A nanobody against a bacterial anti-sigma factor antagonist

The starting design is a 115-residue nanobody that lies against a helical face of a bacterial anti-sigma factor antagonist. All structures and binding outcomes here come from computation, not experiment. Numbering runs sequentially along each chain, with no antibody scheme.

Target sequence: MQQITTGDFQVIDNCLMIRLPEEIDHHGAGIICENADKYLLREDVGNVVFDFENTRFMDSSGIGLIMGRYRKISCFGGRVYAIHVDRQIQKIFRLSGLNKIVEVLES

Starting nanobody: QVQLQESGGGLVQAGGSLRLSCAVSGITLSIYDMYWYRQAPGKQRELVAIILSSGSIYYADSAKGRFTISRDNTKNTVYLQMDNLKPEDTAVYYCNADNYDYGYWGQGTQVTVSS

In silico complex, binder last:
Amino acid sequence: MQQITTGDFQVIDNCLMIRLPEEIDHHGAGIICENADKYLLREDVGNVVFDFENTRFMDSSGIGLIMGRYRKISCFGGRVYAIHVDRQIQKIFRLSGLNKIVEVLES
Amino acid sequence: QVQLQESGGGLVQAGGSLRLSCAVSGITLSIYDMYWYRQAPGKQRELVAIILSSGSIYYADSAKGRFTISRDNTKNTVYLQMDNLKPEDTAVYYCNADNYDYGYWGQGTQVTVSS
């Protein structure tokens, strides 16, 4: 059973893997941002992968979470990726402009 | 209209201290997450310290125990106190303000630590 506000975090090689919750709202986005930023202090973290497997919805706070991490990772010379992006999330990416900065990986 | 201006850098001998300041105008500091980054010659920029709008503080392992981030909301200024400086700390230090909508950078201040 997944908590609404928490993500799952794992570092694999130089990538921070973030498994996002079912819904990303203002409160949850803040918690995810704080936890992600702690990992970005590590020298062996230079890229971020957002995993949308469980995610059905996100609001503007979720969009900001991703954009903010993009701004930070770009300073490291790294990339932001997304996996398990379904049709609904793809629409959000297009409407928000995230499709221009996040590299969607096919599964 | 938004400006972040770092100051307090300079040349210091190993073991010495410096206090960096980041004066912020055009935004209200208390609603932004504030970050210190540094970039050594020939290296990628790295994150050194974080003070969140919530007040939570985090440090890179290389900075723990030696660096202290703080903020003064009445002066709209963020500080980085750097003690027991080492030659490896030589870098340009950058202040960064970020929230969900916007991110801003200063121009940087040079810190040089001689042995």

In CDR1, Tyr35 hydrogen-bonds to target Asp37 and rests against target Lys72. In CDR2, Ile50 covers target Asp37 and Leu41, Leu52 meets target Glu34, and Tyr58 hydrogen-bonds to that glutamate while lying along target Lys38. In CDR3, Asp98 forms salt bridges with target Arg71 and Lys72, Asn99 makes a backbone hydrogen bond to that arginine, and Tyr100 touches target Cys33 and Gly64.

The framework takes part too: Leu47 sits on target Leu40 and Leu41, Tyr37 on target Phe76, and Arg45 and Trp105 on target Cys75. Binder Glu46 lies near the like charge of target Glu43. Each variant is built on the best design so far, called the reference.

The binder bearing Tyr59Phe and Asn96Tyr is predicted to engage the target far less tightly than the starting design does. Originally, Tyr59 only grazes target Leu41, and Asn96 target Lys72. The variant has no reliable pose, so crowding by the new ring at 96 is only a possibility. Neither replacement is kept.

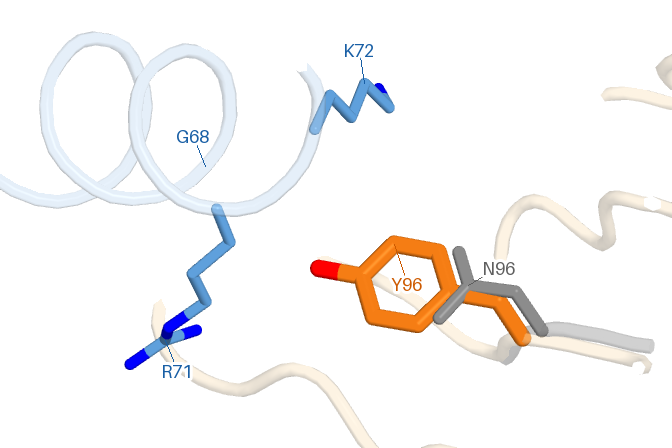
Asn96Tyr near target Gly68, Arg71 and Lys72, with the old side chain gray, the new one orange and target residues blue. Only one of the repeated predictions is pictured each time, with dashes for its possible hydrogen bonds; a bond that most other predictions lack is treated as absent in the text.

Introduced into the binder, Asp98Glu and Tyr100Phe improve the predicted affinity. The longer Glu98 keeps the salt bridge to target Lys72 and exchanges Arg71 for Arg69. Phe100, lacking the hydroxyl, stays on target Cys33 and meets His26 and Ala29 in place of Gly64. Binder Tyr37 also gains a hydrogen bond to target Lys72. Either the acid's longer reach or the less polar ring could explain the gain, and the pair enters the reference.

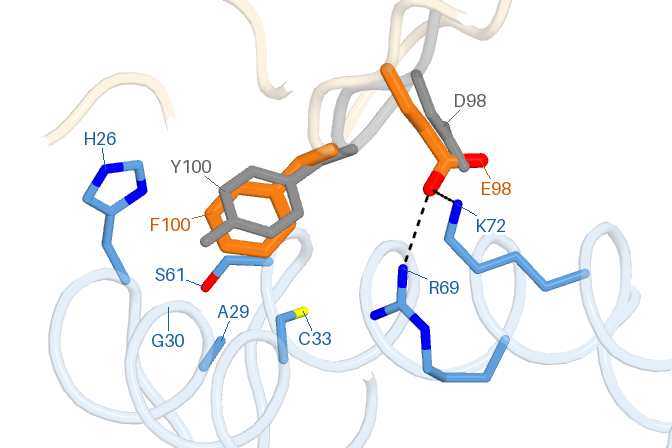
Asp98Glu and Tyr100Phe among target His26, Ala29, Cys33, Arg69 and Lys72.

When Tyr58Asp and Asp101Tyr are applied, binding is expected to weaken greatly. Asp58 touches target Lys38 and Leu41 but loses the tyrosine's hydrogen bond and packing with Glu34. In CDR3, Asp101 only brushes target Arg71, whereas Tyr101 rests on target Ser60 and hydrogen-bonds to it. The loss at 58 probably outweighs that gain, and the reference stands.

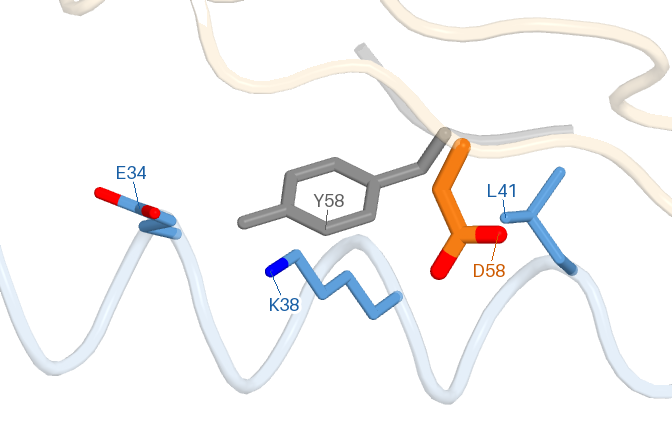
Tyr58Asp beside target Glu34, Lys38 and Leu41.

The variant carrying Ile50Lys and Phe100Met falls far short of the reference in modelled binding and is dropped. It cannot be placed with confidence. Lysine puts a charge where isoleucine covers target Leu41 and Asp37, and flexible methionine replaces the ring against target His26, Ala29 and Cys33. Either could loosen the fit.

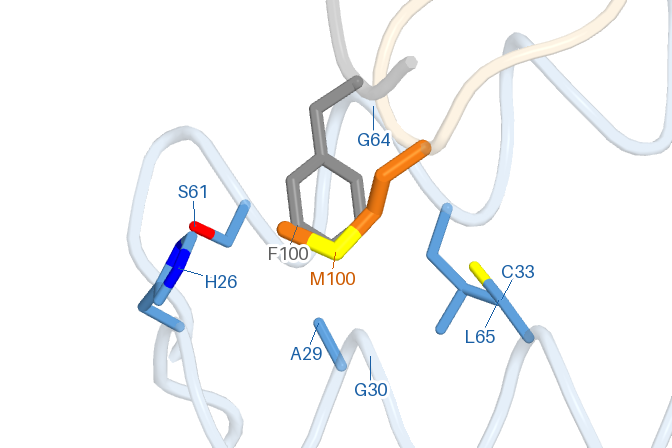
Phe100Met with target His26, Ala29, Cys33 and their neighbours.

When Ile50Leu and Ser56Asp are introduced into the reference, predicted binding is much weakened. No dependable pose emerges, and both are discarded. Leucine is still hydrophobic but branches differently, which may matter against target Asp37 and Leu41. Ser56 in CDR2 lightly touches target Glu34, so an aspartate there could be repelled.

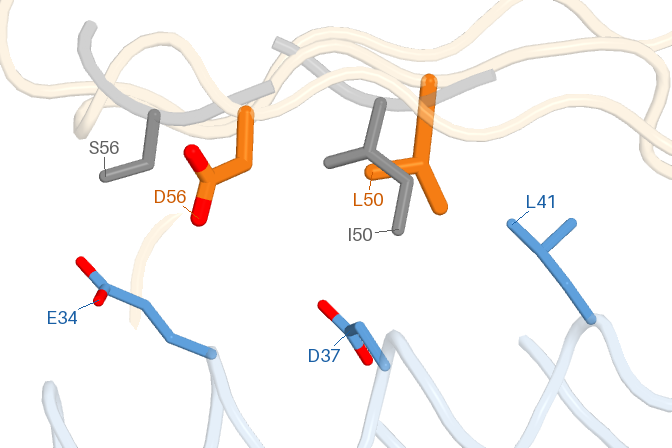
Ile50Leu and Ser56Asp facing target Glu34, Asp37 and Leu41.

The binder bearing Ile50Leu and Tyr59Phe is computed to hold the target far less tightly than the reference does. Both original residues border target Leu41, Ile50 closely and Tyr59 faintly, and the variant's placement is uncertain. Each replacement has already appeared in a much weaker pair, so the blame cannot be divided. The reference is unchanged.

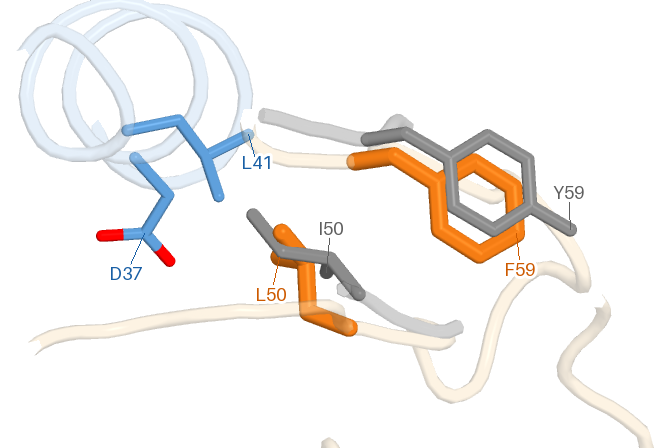
Ile50Leu and Tyr59Phe near target Asp37 and Leu41.

Introduced together, Tyr58Asn and Phe100Asn severely compromise the predicted affinity and are not retained. Small amides replace the ring on target Glu34 and Lys38 and the ring on target His26, Ala29 and Cys33. Losing two broad packing surfaces plausibly explains why no convincing pose is found.

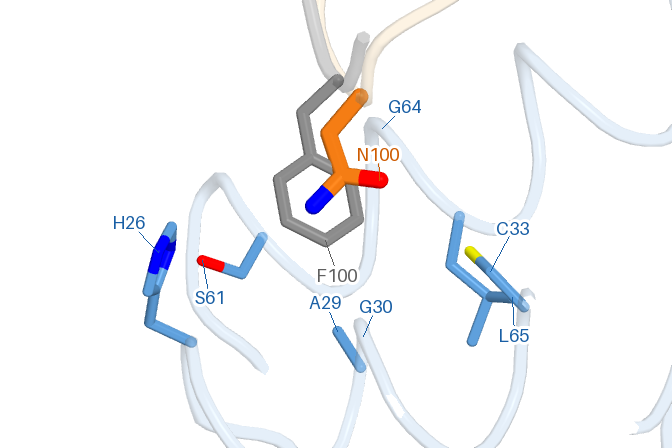
Phe100Asn with target His26, Ala29, Cys33 and nearby residues.

When Leu29Val and Tyr58Ser are applied, the hold on the target is expected to weaken. Position 29 in CDR1 makes no lasting contact with either side chain. Ser58 only skims target Lys38 and Leu41 and gives up the bond to Glu34, making the missing tyrosine the likelier cause. The variant is set aside.

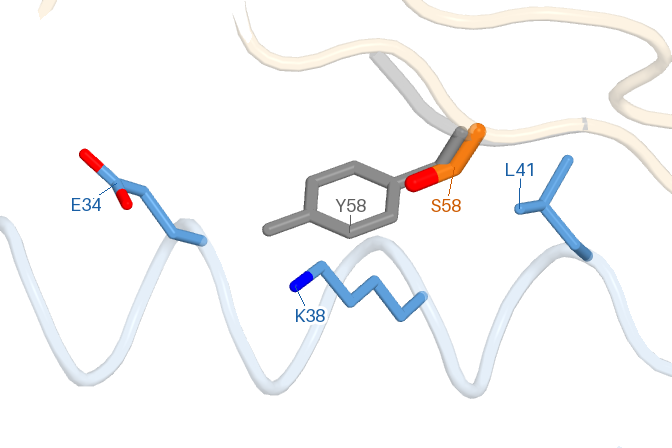
Tyr58Ser beside target Glu34, Lys38 and Leu41.

Carrying Tyr35Trp and Tyr58Trp, the binder greatly underperforms the reference in predicted binding. It has no trustworthy pose. Both positions stay aromatic, but they grow and lose the hydroxyls suited to bonding with target Asp37 and Glu34. Aromatic character alone seems insufficient at one or both sites, and the tyrosines stay.

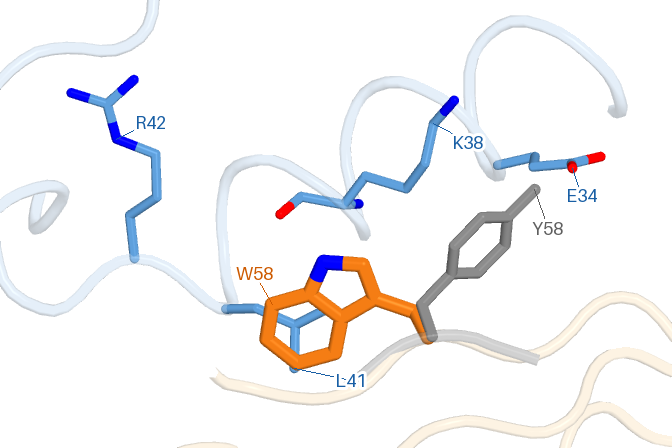
Tyr58Trp, laid onto the earlier design's pose, near target Glu34, Lys38, Leu41 and Arg42.

When Asp101Phe and Gly103Asp are introduced into the reference, computed binding is improved. Phe101 trades a faint touch on target Arg71 for packing against target Ser60. Asp103, where glycine has no stable contact, lies against that arginine and forms a salt bridge. In effect, CDR3 moves its acid to where it can pair and adds a ring. Either may supply the benefit, and both are carried forward, although binder Glu98 now sits near the like charge of target Asp37.

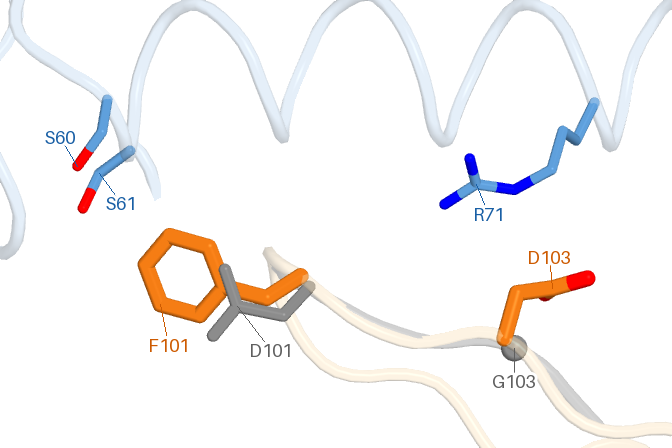
Asp101Phe and Gly103Asp with target Ser60, Ser61 and Arg71.

The binder bearing Glu98Asp and Phe100Ile is predicted to engage the target less tightly than this reference does. The shorter Asp98 keeps the bridge to target Arg69 but loses Lys72, and binder Tyr37 loses its bond to that lysine too. Phe100 by now spans target His26, Ala29, Gly30, Cys33 and Ser61, whereas Ile100 meets Ala29, Ser61 and Gly64. Both losses may count, and neither replacement is adopted.

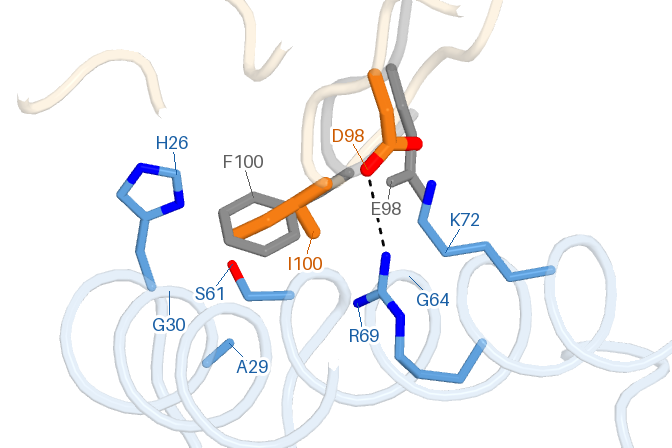
Glu98Asp and Phe100Ile among target His26, Ala29, Ser61, Arg69 and Lys72.

Placed in the binder, Ile50His and Tyr59His give a much poorer modelled affinity and are rejected. A polar imidazole may suit target Leu41 less well than Ile50 does, while Tyr59 has little direct contact to lose. Without a credible pose, this remains an inference.

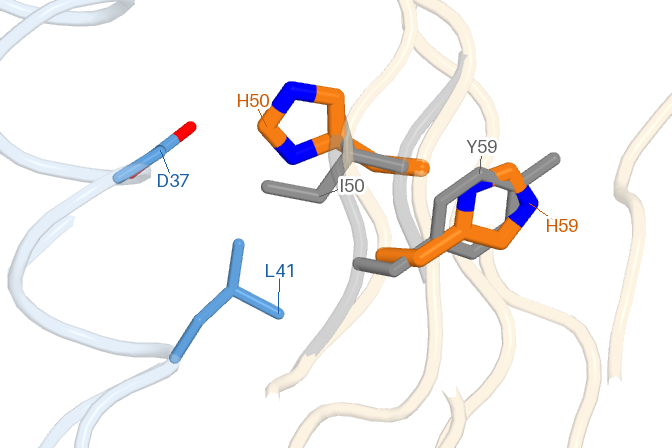
Ile50His and Tyr59His, laid onto the earlier design's pose, by target Asp37 and Leu41.

When Tyr58Lys and Phe101Trp are applied, binding is expected to weaken sharply. Lysine could in principle pair with target Glu34, but the binder shifts, leaving Lys58 on target Leu41 and Phe76 and moving position 101 from target Ser60 to His26. Binder Tyr35 loses its contacts with target Asp37 and Lys72. Binder Asp33 gains a salt bridge to that lysine but approaches the target's Asp37, and binder Tyr37 bonds to target Arg71. These new contacts apparently fail to compensate, and the reference holds.

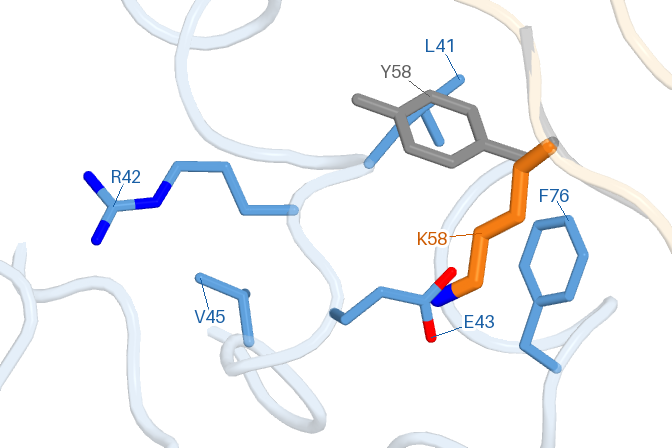
Tyr58Lys, with the old binder laid onto the new pose, near target Leu41, Arg42, Glu43, Val45 and Phe76.

The variant carrying Phe100Asp and Phe101Tyr trails the reference by far in predicted binding and is discarded. Its pose is unresolved. Position 101, on target Ser60, gains only a hydroxyl, so the likelier problem is a carboxylate replacing the ring on the largely nonpolar patch around target Ala29 and Cys33.

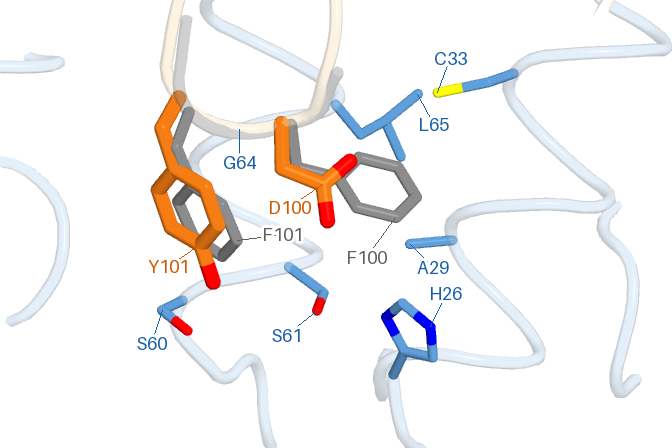
Phe100Asp and Phe101Tyr with target His26, Ala29, Cys33, Ser60 and Ser61.

When Asp33Asn and Ser56Asn are introduced into the reference, modelled binding is improved. Asn56 turns a glancing contact with target Glu34 into a hydrogen bond, as suits a longer, neutral donor. Position 33 in CDR1 has no persistent contact before or after, though removing its charge might help opposite an acidic helix. This variant becomes the reference.

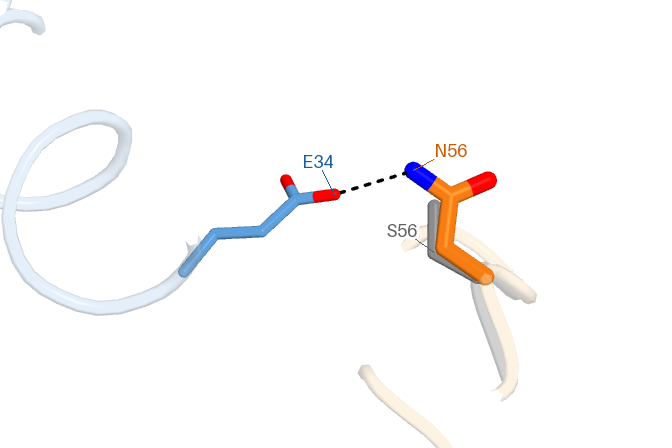
Ser56Asn beside target Glu34.

The binder bearing Leu52Phe and Ser53Asp is predicted to engage the target about as tightly as the reference does. Phe52 extends the contact from target Glu34 to Cys33 and Asp37, while position 53 stays unengaged. Binder Ser54 gains a hydrogen bond to target Glu34, and binder Asn56 and Phe100 add packing. However, binder Leu47 leaves target Phe76, and Asp103 loses its bridge to target Arg71. Gains and losses seem to cancel, and the pair is not kept.

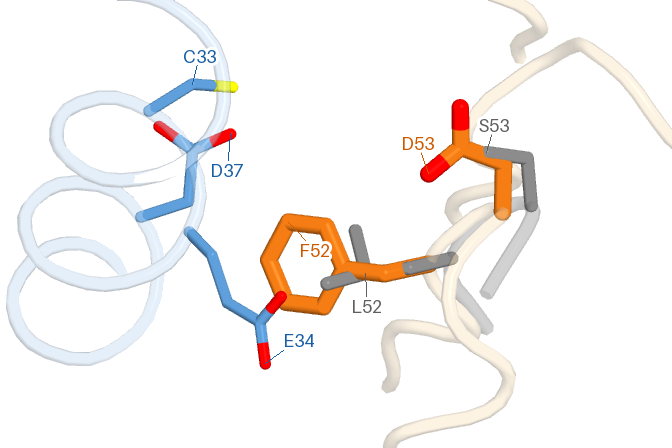
Leu52Phe and Ser53Asp near target Cys33, Glu34 and Asp37.

Introduced into the binder, Leu52Phe and Asn99Gln roughly conserve the computed affinity. Phe52 adds target Asp37 to its contact with Glu34, and position 99 now has no steady partner as either amide. Binder Ser54 bonds to target Glu34 while binder Tyr58 lets go of it, which looks like an even exchange. CDR3 packing also rearranges a little, and the reference remains.

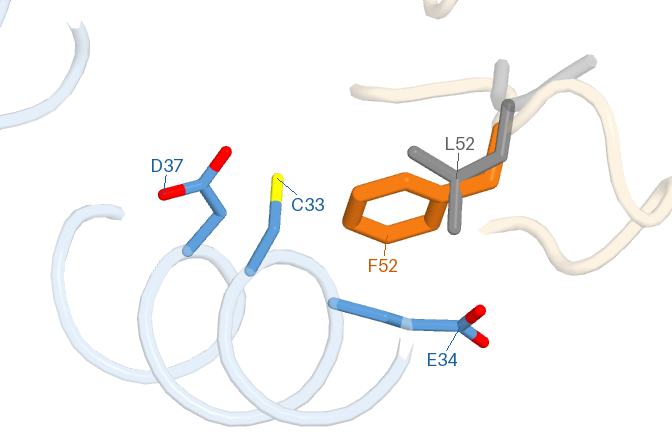
Leu52Phe with target Cys33, Glu34 and Asp37.

When Leu52Phe and Asp103Ser are applied, binding is expected to weaken. Phe52 again covers target Glu34 and Asp37, but Ser103 gives up both the salt bridge and the packing with target Arg71. Framework contacts also change around target Cys75 and Phe76. Since the other Leu52Phe variants are about neutral, Asp103Ser is the probable cause. Neither replacement is kept.

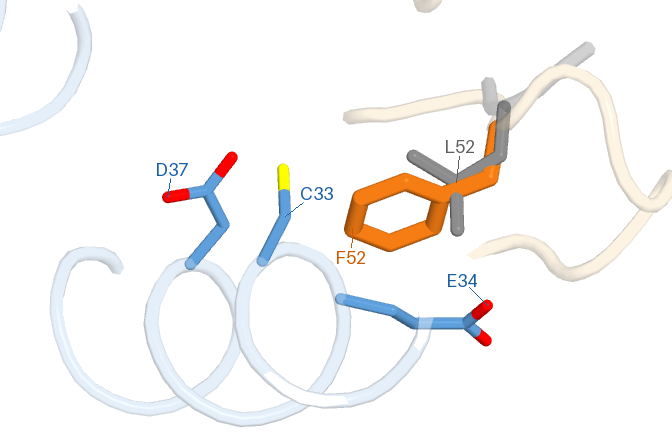
Leu52Phe facing target Cys33, Glu34 and Asp37.

The best design overall carries Asp33Asn, Ser56Asn, Asp98Glu, Tyr100Phe, Asp101Phe and Gly103Asp. It is predicted to bind far better than the starting design, with a confidently modelled interface.

Its sequence: QVQLQESGGGLVQAGGSLRLSCAVSGITLSIYNMYWYRQAPGKQRELVAIILSSGNIYYADSAKGRFTISRDNTKNTVYLQMDNLKPEDTAVYYCNAENFFYDYWGQGTQVTVSS

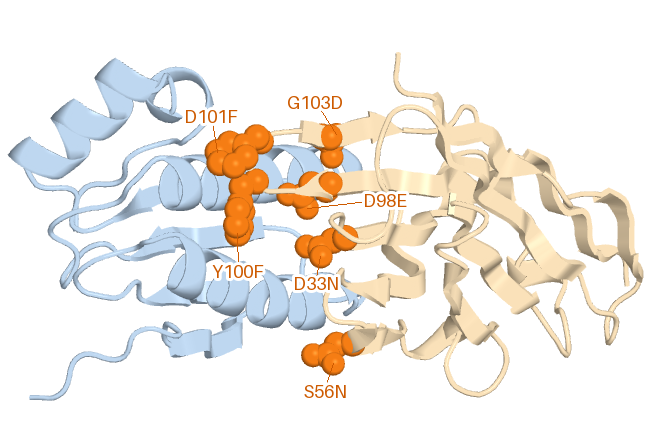
The whole final complex, with the target pale blue, the binder pale orange and side chains that differ from the start as orange spheres.

The predictions favor neutral hydrogen-bond donors opposite the target's acids: binder Tyr35 at target Asp37, and binder Asn56 and Tyr58 at target Glu34. Opposite the basic helix they favor acids, with binder Glu98 reaching target Arg69 and Lys72 and binder Asp103 lying against target Arg71. Binder Tyr37 and Asn96 add hydrogen bonds to that lysine. For packing, they favor Phe100 over the patch around target Ala29 and Cys33, Phe101 on target Ser60, and aliphatic Ile50 and Leu47 around target Leu41. Position 52 appears to accept leucine or phenylalanine.

The predictions disfavor variants that replace binder Ile50 or Tyr58, even with similar residues, remove the ring at 100, or lose contact between position 103 and target Arg71. Because all replacements come in pairs, these preferences are inferred, and they are best supported where a pattern recurs with different partners.